# Shaping an antibody interface against a Thermoproteus zinc finger protein

This site on a Thermoproteus zinc finger protein poses a problem of mixed chemistry. Its largely helical surface sets nonpolar side chains among acidic and basic ones, so an antibody Fv must cover the greasy patches without leaving a charge buried and unpaired. All structures and outcomes here come from computation, and no affinity has been measured.

Target sequence: MIVFQTDFKCPRCGRLLTFVEDDSAIWLGCDHCLRYVKIDRRGVRRYWNYVQHRVLWRDLLRDLYESFELAVVS

Starting Fv: VH: QVQLVESGAEVKKPGSSVKVSCKASGGSDISPISSWVRQAPGQGPEWMGGIARFVGLTKYAPKFQGRVTITADDFAGTVYMELSSLRSEDTAMYYCAKMRYLGNNFVLAVWGKGTTVTVSS VL: QSVLTQPPSVSAAPGQKVTISCSGSSSDIENSYISWYQQLPGTAPKLLIYDNNKRPSGIPDRFSGSKSGTSATLGITGLQTGDEADYYCGTSDRRNLLIYVFGGGTKLTVL

The two are predicted to dock like this:
Amino acid sequence: MIVFQTDFKCPRCGRLLTFVEDDSAIWLGCDHCLRYVKIDRRGVRRYWNYVQHRVLWRDLLRDLYESFELAVVS
Amino acid sequence: QVQLVESGAEVKKPGSSVKVSCKASGGSDISPISSWVRQAPGQGPEWMGGIARFVGLTKYAPKFQGRVTITADDFAGTVYMELSSLRSEDTAMYYCAKMRYLGNNFVLAVWGKGTTVTVSS
Amino acid sequence: QSVLTQPPSVSAAPGQKVTISCSGSSSDIENSYISWYQQLPGTAPKLLIYDNNKRPSGIPDRFSGSKSGTSATLGITGLQTGDEADYYCGTSDRRNLLIYVFGGGTKLTVL
């Protein structure tokens, strides 16, 4: 299990968002507002780059952050 | 460069339904936030609805509420728009579009080429 | 629902400057971030301006945007025949960012 604070700010409270990764999923969310977005193992596989043989983490995190922002503001 | 590809053009009878698909091609850019937009001949674009897949959110324009359904296939990354109870006024070009947060707002950053739905007797 | 109003058409000669306005039916446009889309004949729209006045990569600086009060403006200088297109303003709804609204559009003719 991997846990760290990101540089992304919660649009509601301004605190830094927390990244969590375990064997089944990735989470990005605000521990203060208690709001989270999740992508499971199948969703992570969609960010696999077959040429570079790696997960495109920048694209994945951008999509998670934009989804979080949309959910919290809406 | 991400490209969005809608399913092929369709000709439909009044009262029937149409289901149009959209998927991203090229690159690895998978859009979890998408919109459907239509444009009747000689008219401006009309936002029909959108989906934010990772948060389970779907919104529809009031004009289409009750007739439009937008869904996504989590495994294939395909987004669908189904419009029911078709009328001749539904004859239009239908676009899918990827939404992005740029600056301080969302925009329709990438558009598909569009697909024609023709409703005639 | 918000309604964005644009003039139906504008025209100008090659090399000239033109402006296209986008106004709201309410003061909501004052707190909105306006985007502009260009639709060349027979093609899909493409993003031209976002965040009122910012250009995506690849958009030449002769395209500009501004916003004042309840009106947003697209400016095009050094008009070229290839600029002949339909232009649309748009924005997300202030309460639900997934909801989007377009202006009715403006046909630019380059004479």
């Amino acid at each position: 299990m991997i846990v760290f604070q990101t540089d992304f700010k919660c649009p509601r409270c301004g605190r830094l968002l927390t990244f969590v990764e375990d064997d089944s999923a990735i989470w990005l969310g605000c521990d203060h507002c208690l709001r989270y977005v999740k992508i499971d193992r199948r969703g992570v596989r969609r960010y696999w780059n077959y040429v570079q043989h790696r997960v495109l983490w920048r694209d994945l995190l951008r999509d998670l952050y934009e989804s979080f922002e949309l959910a919290v503001v809406s | 460069q991400v490209q969005l590809v809608e399913s092929g053009a369709e000709v439909k009878k009044p009262g029937s339904s149409v289901k149009v698909s959209c998927k991203a091609s090229g690159g690895s850019d998978i859009s979890p936030i998408s919109s459907w937009v239509r444009q009747a001949p000689g008219q401006g674009p009309e936002w029909m609805g959108g989906i934010a897949r990772f948060v389970g959110l779907t919104k529809y324009a009031p004009k289409f509420q009750g007739r439009v359904t937008i869904t996504a296939d989590d495994f294939a990354g395909t987004v669908y728009m189904e419009l029911s109870s078709l009328r001749s006024e539904d004859t239009a070009m239908y676009y899918c579009a990827k939404m992005r947060y740029l600056g301080n707002n969302f925009v329709l950053a990438v558009w598909g080429k569009g697909t024609t739905v023709t409703v005639s007797s | 629902q918000s309604v964005l109003t644009q003039p139906p058409s504008v025209s100008a000669a090659p090399g000239q400057k033109v402006t296209i306005s986008c106004s709201g039916s309410s003061s909501d446009i004052e707190n909105s971030y306006i985007s502009w889309y260009q639709q060349l004949p027979g093609t899909a729209p493409k993003l031209l301006i976002y965040d009122n006045n910012k250009r995506p990569s690849g958009i030449p600086d002769r395209f500009s945007g501004s916003k004042s009060g309840t009106s947003a403006t697209l400016g095009i200088t050094g008009l070229q025949t290839g600029d002949e297109a339909d232009y649309y303003c748009g924005t997300s709804d202030r309460r639900n960012l997934l909801i989007y609204v377009f202006g009715g559009g403006t046909k630019l003719t380059v004479l």

Numbering is sequential along each chain. Binder residues are marked heavy or light, and all others belong to the target. Each candidate is made from the running best and compared with it.

## The heavy loops along the helical face

Heavy I30S replaces a CDR-H1 isoleucine that has no steady contact with the target. The candidate ranks lower. The serine lies against Tyr47 and hydrogen-bonds to Asp63, while heavy Arg100 stops packing against Arg62. The isoleucine may help shape the loop, a role that new contacts would not replace.

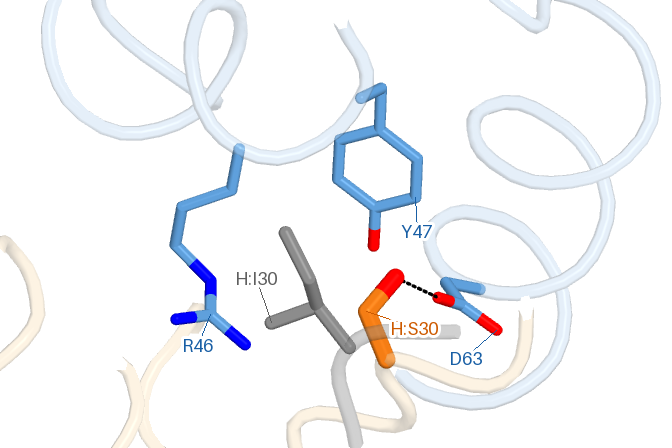
Heavy I30S near target Arg46, Tyr47 and Asp63, with the old side chain gray, the new one orange and target residues blue. Here and below, any dashes link polar atoms that lie close in one sampled model; some don't hold up in repeat predictions, and the text doesn't count them.

In CDR-H2, heavy A52E changes an alanine resting on Leu70. It is predicted to be very harmful. No reliable pose emerges, plausibly because a long, charged side chain fits badly beside a leucine.

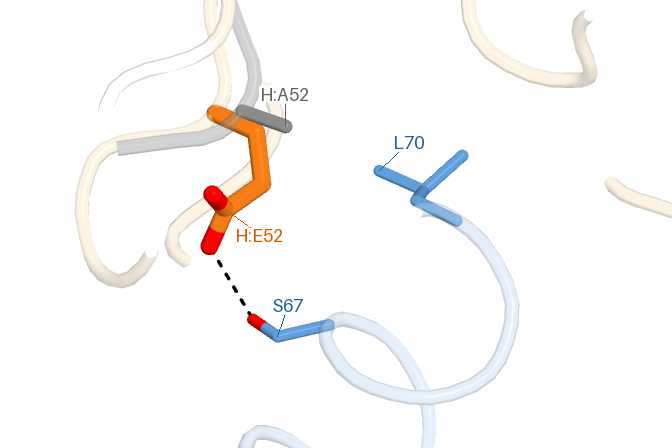
Heavy A52E beside target Ser67 and Leu70.

Heavy F106Y adds a hydroxyl to a CDR-H3 ring that lies on Glu66 and Leu70. This is a poorer predicted binder. The tyrosine keeps Leu70 and forms hydrogen bonds to Glu69 and the Glu66 backbone, which may not repay the cost of taking its hydroxyl out of water.

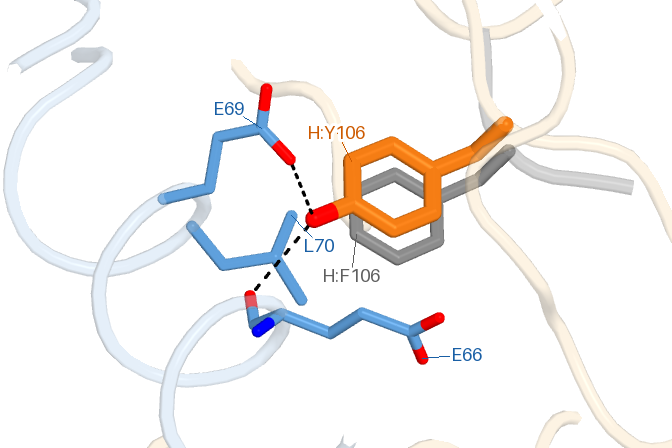
Heavy F106Y with target Glu66, Glu69 and Leu70.

Heavy V55A trims a CDR-H2 valine packed against Val37, Ser67 and Ala71. The candidate ranks higher and becomes the running best. The alanine only grazes those residues, but heavy Phe54 gains a backbone-to-backbone hydrogen bond with Lys38. The backbone of heavy Ile30 also bonds to Arg46, and heavy Asp29 pairs with Arg62. Less bulk probably lets the loops settle against the target.

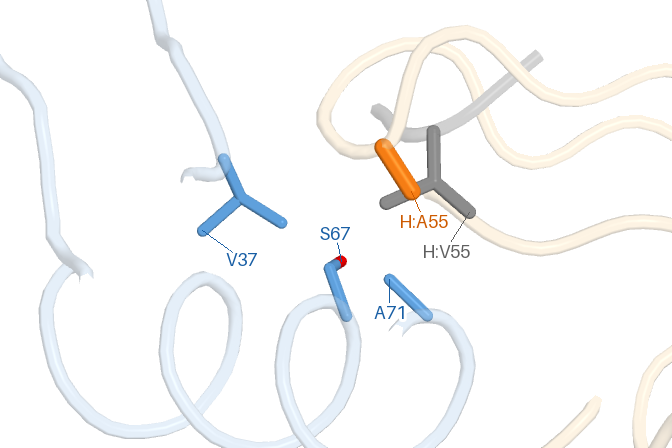
Heavy V55A facing target Val37, Ser67 and Ala71.

Heavy D29S removes the CDR-H1 aspartate that now forms a salt bridge with Arg62. It is expected to reduce affinity sharply. The serine sits against Arg46 and Tyr47 instead, suggesting that the acid helps position this loop.

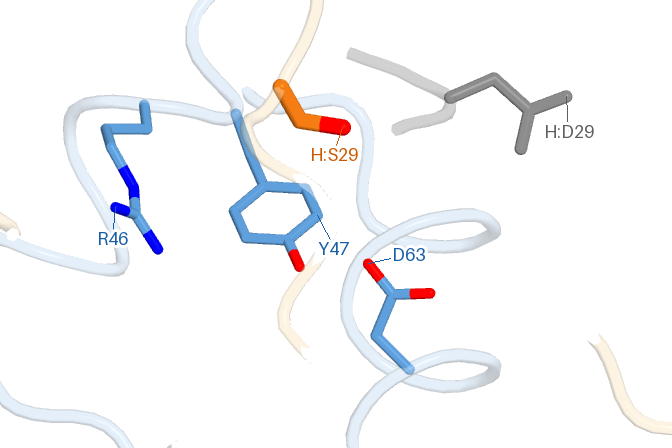
Heavy D29S near target Arg46, Tyr47 and Asp63, with the old binder overlaid on the new pose.

Heavy I33L moves the branch point of a CDR-H1 side chain touching Leu70. The result ranks far lower. The complex has no dependable pose, and since the two residues are equal in size and similarly nonpolar, shape is the likely cause.

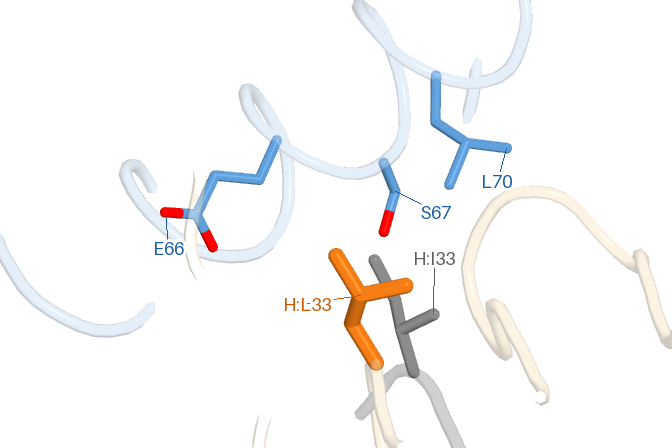
Heavy I33L near target Glu66, Ser67 and Leu70.

With heavy F106W, the phenylalanine on Leu70 becomes a double ring. This is expected to be a much weaker binder. Its placement is uncertain, but together with the tyrosine result it suggests a space suited to a plain phenyl ring.

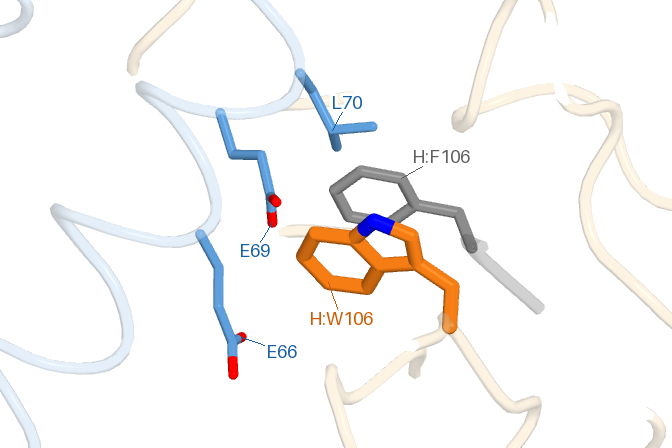
Heavy F106W with target Glu66, Glu69 and Leu70.

## The acidic patch and the interface rim

Heavy Y101R replaces a CDR-H3 tyrosine that packs against Glu66 and Glu69 and makes a backbone hydrogen bond to Glu66. It is expected to enhance affinity greatly, and it is carried forward with V55A. The arginine still lies along both glutamates and adds a salt bridge to Glu69. A long, positive side chain probably suits this acidic patch better than a neutral ring.

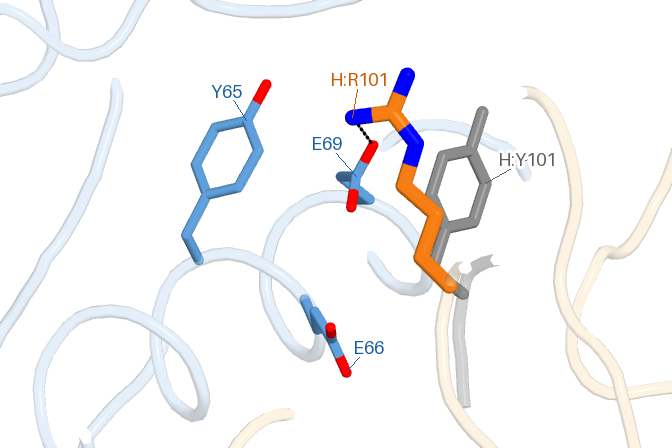
Heavy Y101R beside target Tyr65, Glu66 and Glu69.

In CDR-L3, light N96D alters an asparagine touching Ser74, the target's terminal residue. The mutation is predicted to be harmless but brings no gain, so it is not kept. Aspartate makes the same contact, and its charge probably stays exposed to water.

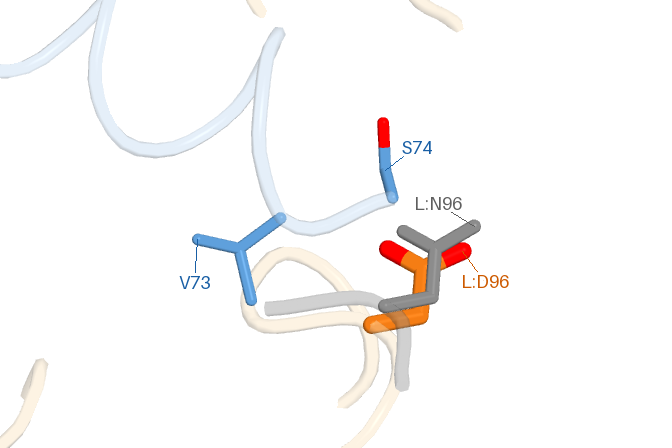
Light N96D near target Val73 and Ser74.

Heavy S31R lengthens a CDR-H1 serine that just brushes Arg46. The candidate ranks lower. The arginine grazes Asp63 without forming a salt bridge, and heavy Ile30 loses its backbone hydrogen bond to Arg46. The added bulk seems to disturb the loop without finding a charge partner.

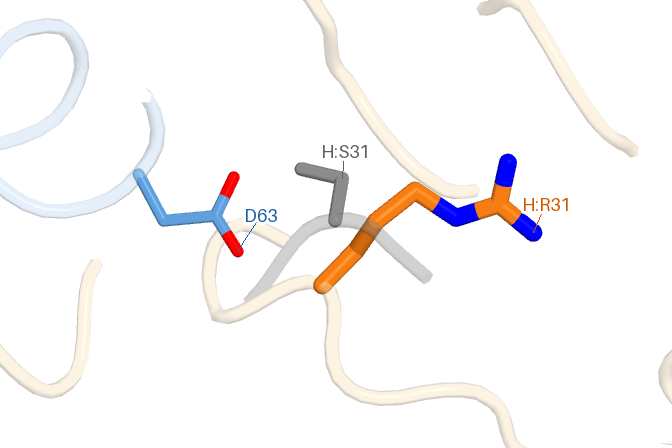
Heavy S31R near target Asp63.

## The strand edge and neighboring loops

Heavy F54Y modifies a CDR-H2 phenylalanine that packs against Lys38, Ile39 and Leu64 and bonds to Lys38 backbone to backbone. This is a better predicted binder and becomes the running best. Tyrosine retains those contacts, reaches Asp63 and hydrogen-bonds to Tyr47. The hydroxyl probably helps because it finds a partner while the ring keeps its packing.

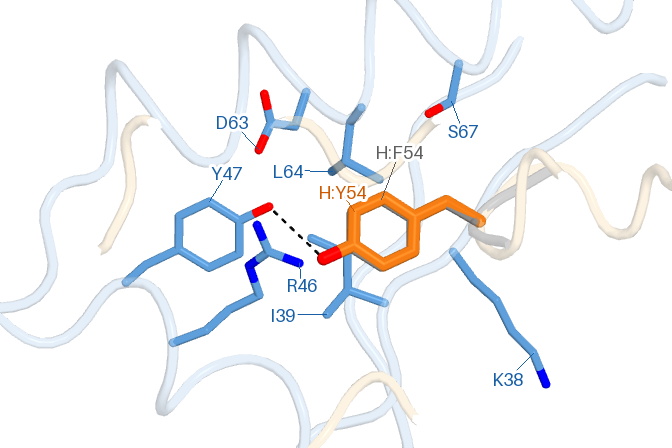
Heavy F54Y among target Lys38, Ile39, Tyr47, Asp63 and Leu64.

Heavy P32Y exchanges the CDR-H1 proline that rests on Asp63. It ranks far lower. The tyrosine packs against Arg46 and hydrogen-bonds to it, but heavy Ser28 loses its packing on Asp59 and its backbone bond to Arg62. Proline's rigid ring may be what holds the loop in shape.

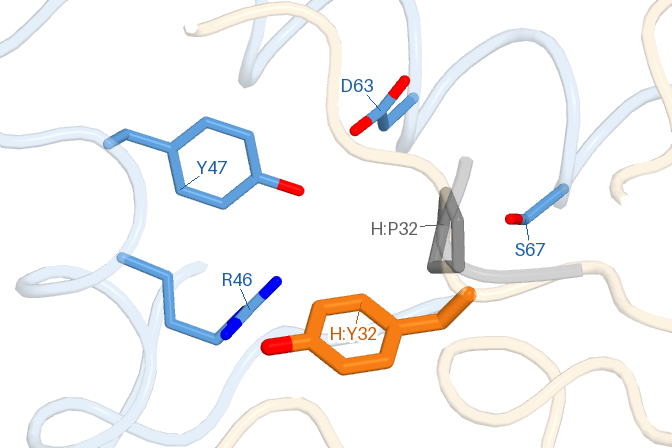
Heavy P32Y near target Arg46, Tyr47, Asp63 and Ser67.

Light R95S shortens a CDR-L3 arginine that hardly reaches Val73 and Ser74. The ranking is essentially unchanged, and the running best stays. Serine makes equally faint contact, as fits a peripheral position.

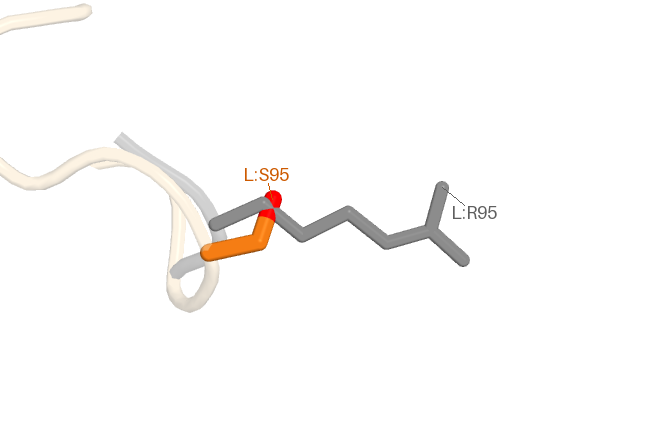
Light R95S, with no target residue close enough to draw.

Heavy A52P puts proline in place of the alanine, which by now only skims Leu70. The candidate is a far poorer predicted binder. Proline packs against Leu70, yet heavy Ser28 loses its hold on Asp59 and Arg62. With glutamate also faring badly, this position seems to have little room for more than alanine.

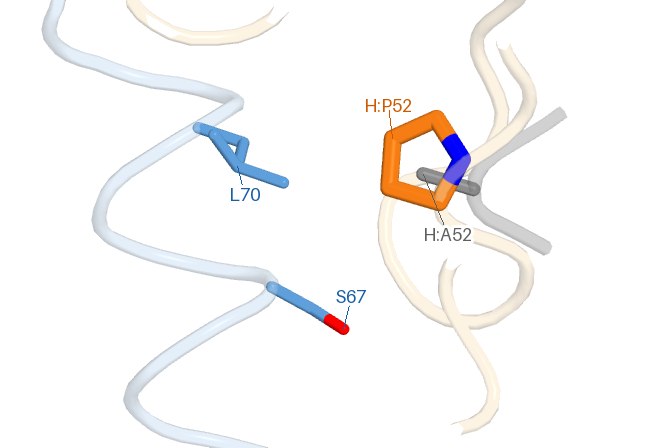
Heavy A52P beside target Ser67 and Leu70.

Heavy I33F enlarges the isoleucine, which now contacts both Glu66 and Leu70. It is predicted to be harmful. The ring keeps both contacts and adds Ser67, but heavy Ser28 again lets go of Asp59 and Arg62. As with leucine, losing isoleucine's particular branched shape may unsettle CDR-H1.

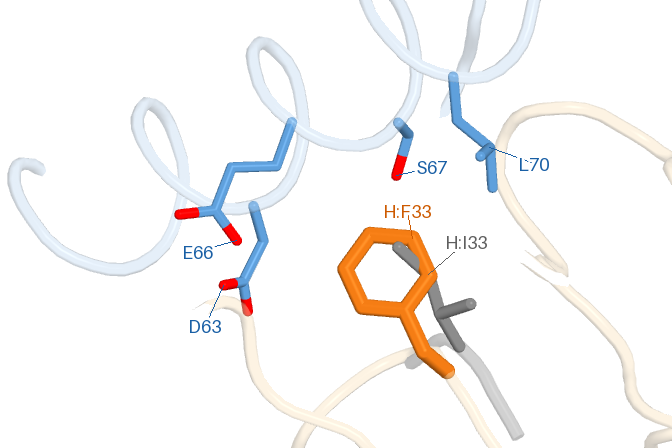
Heavy I33F with target Asp63, Glu66, Ser67 and Leu70.

Heavy Y54T removes the ring that lies against Lys38, Ile39, Asp63 and Leu64 and bonds to Tyr47. A weaker binder is expected. Threonine keeps the Lys38 contacts and hydrogen-bonds to Ser67, but loses the rest. It is probably too short to fill the space that either aromatic residue occupies.

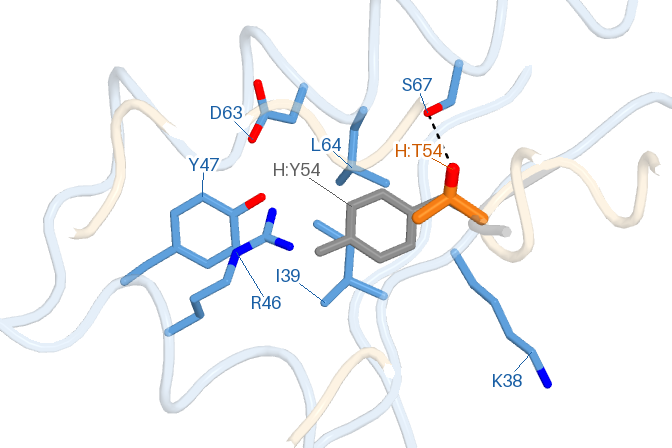
Heavy Y54T among target Lys38, Ile39, Tyr47, Asp63, Leu64 and Ser67.

Heavy P32L substitutes leucine for the proline on Asp63. The candidate ranks far lower. Leucine preserves that contact, while heavy Ser28 parts from Asp59 and Arg62. Both replacements at this position loosen the same anchor, which supports a structural role for proline.

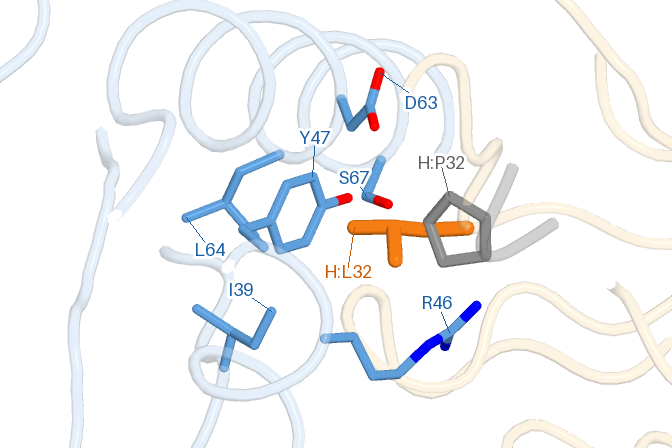
Heavy P32L near target Ile39, Arg46, Tyr47, Asp63, Leu64 and Ser67.

## The resulting interface

The overall best carries heavy F54Y/V55A/Y101R. It ranks far higher than the starting design, and its interface is modelled with confidence.

Final Fv: VH: QVQLVESGAEVKKPGSSVKVSCKASGGSDISPISSWVRQAPGQGPEWMGGIARYAGLTKYAPKFQGRVTITADDFAGTVYMELSSLRSEDTAMYYCAKMRRLGNNFVLAVWGKGTTVTVSS VL: QSVLTQPPSVSAAPGQKVTISCSGSSSDIENSYISWYQQLPGTAPKLLIYDNNKRPSGIPDRFSGSKSGTSATLGITGLQTGDEADYYCGTSDRRNLLIYVFGGGTKLTVL

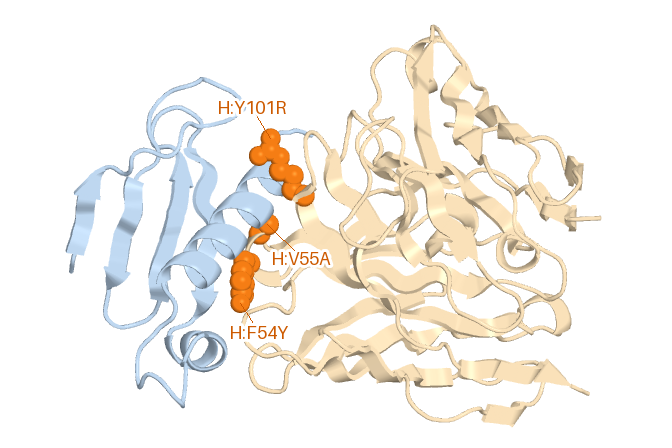
The whole final complex, with the target pale blue, the binder pale orange and the side chains that differ from the start as orange spheres.

## What this target wants

The predictions favor positive charge facing the acidic helix, where heavy Arg100 pairs with Asp63 and Glu66, and heavy Arg101 with Glu69. Over Leu70 they favor closely fitted nonpolar side chains, namely heavy Ile33 and Phe106, with heavy Leu57 and light Leu97 alongside. At the strand edge they favor heavy Tyr54, which packs against Ile39 and Leu64 and bonds to Tyr47, flanked by small alanines at heavy 52 and 55.

In CDR-H1, the predictions favor keeping heavy Asp29, Ile30, Ser31 and Pro32, with heavy Ser28 anchored to Asp59 and Arg62. Asp29's Arg62 salt bridge is absent from the final model, so its role remains uncertain. Light 95 and 96 tolerate the changes tried. The changes to avoid are added bulk at heavy 31, 32, 52 or 106, a different shape at heavy 33, loss of the ring at heavy 54, and new contacts gained at the expense of the surrounding loop's fit.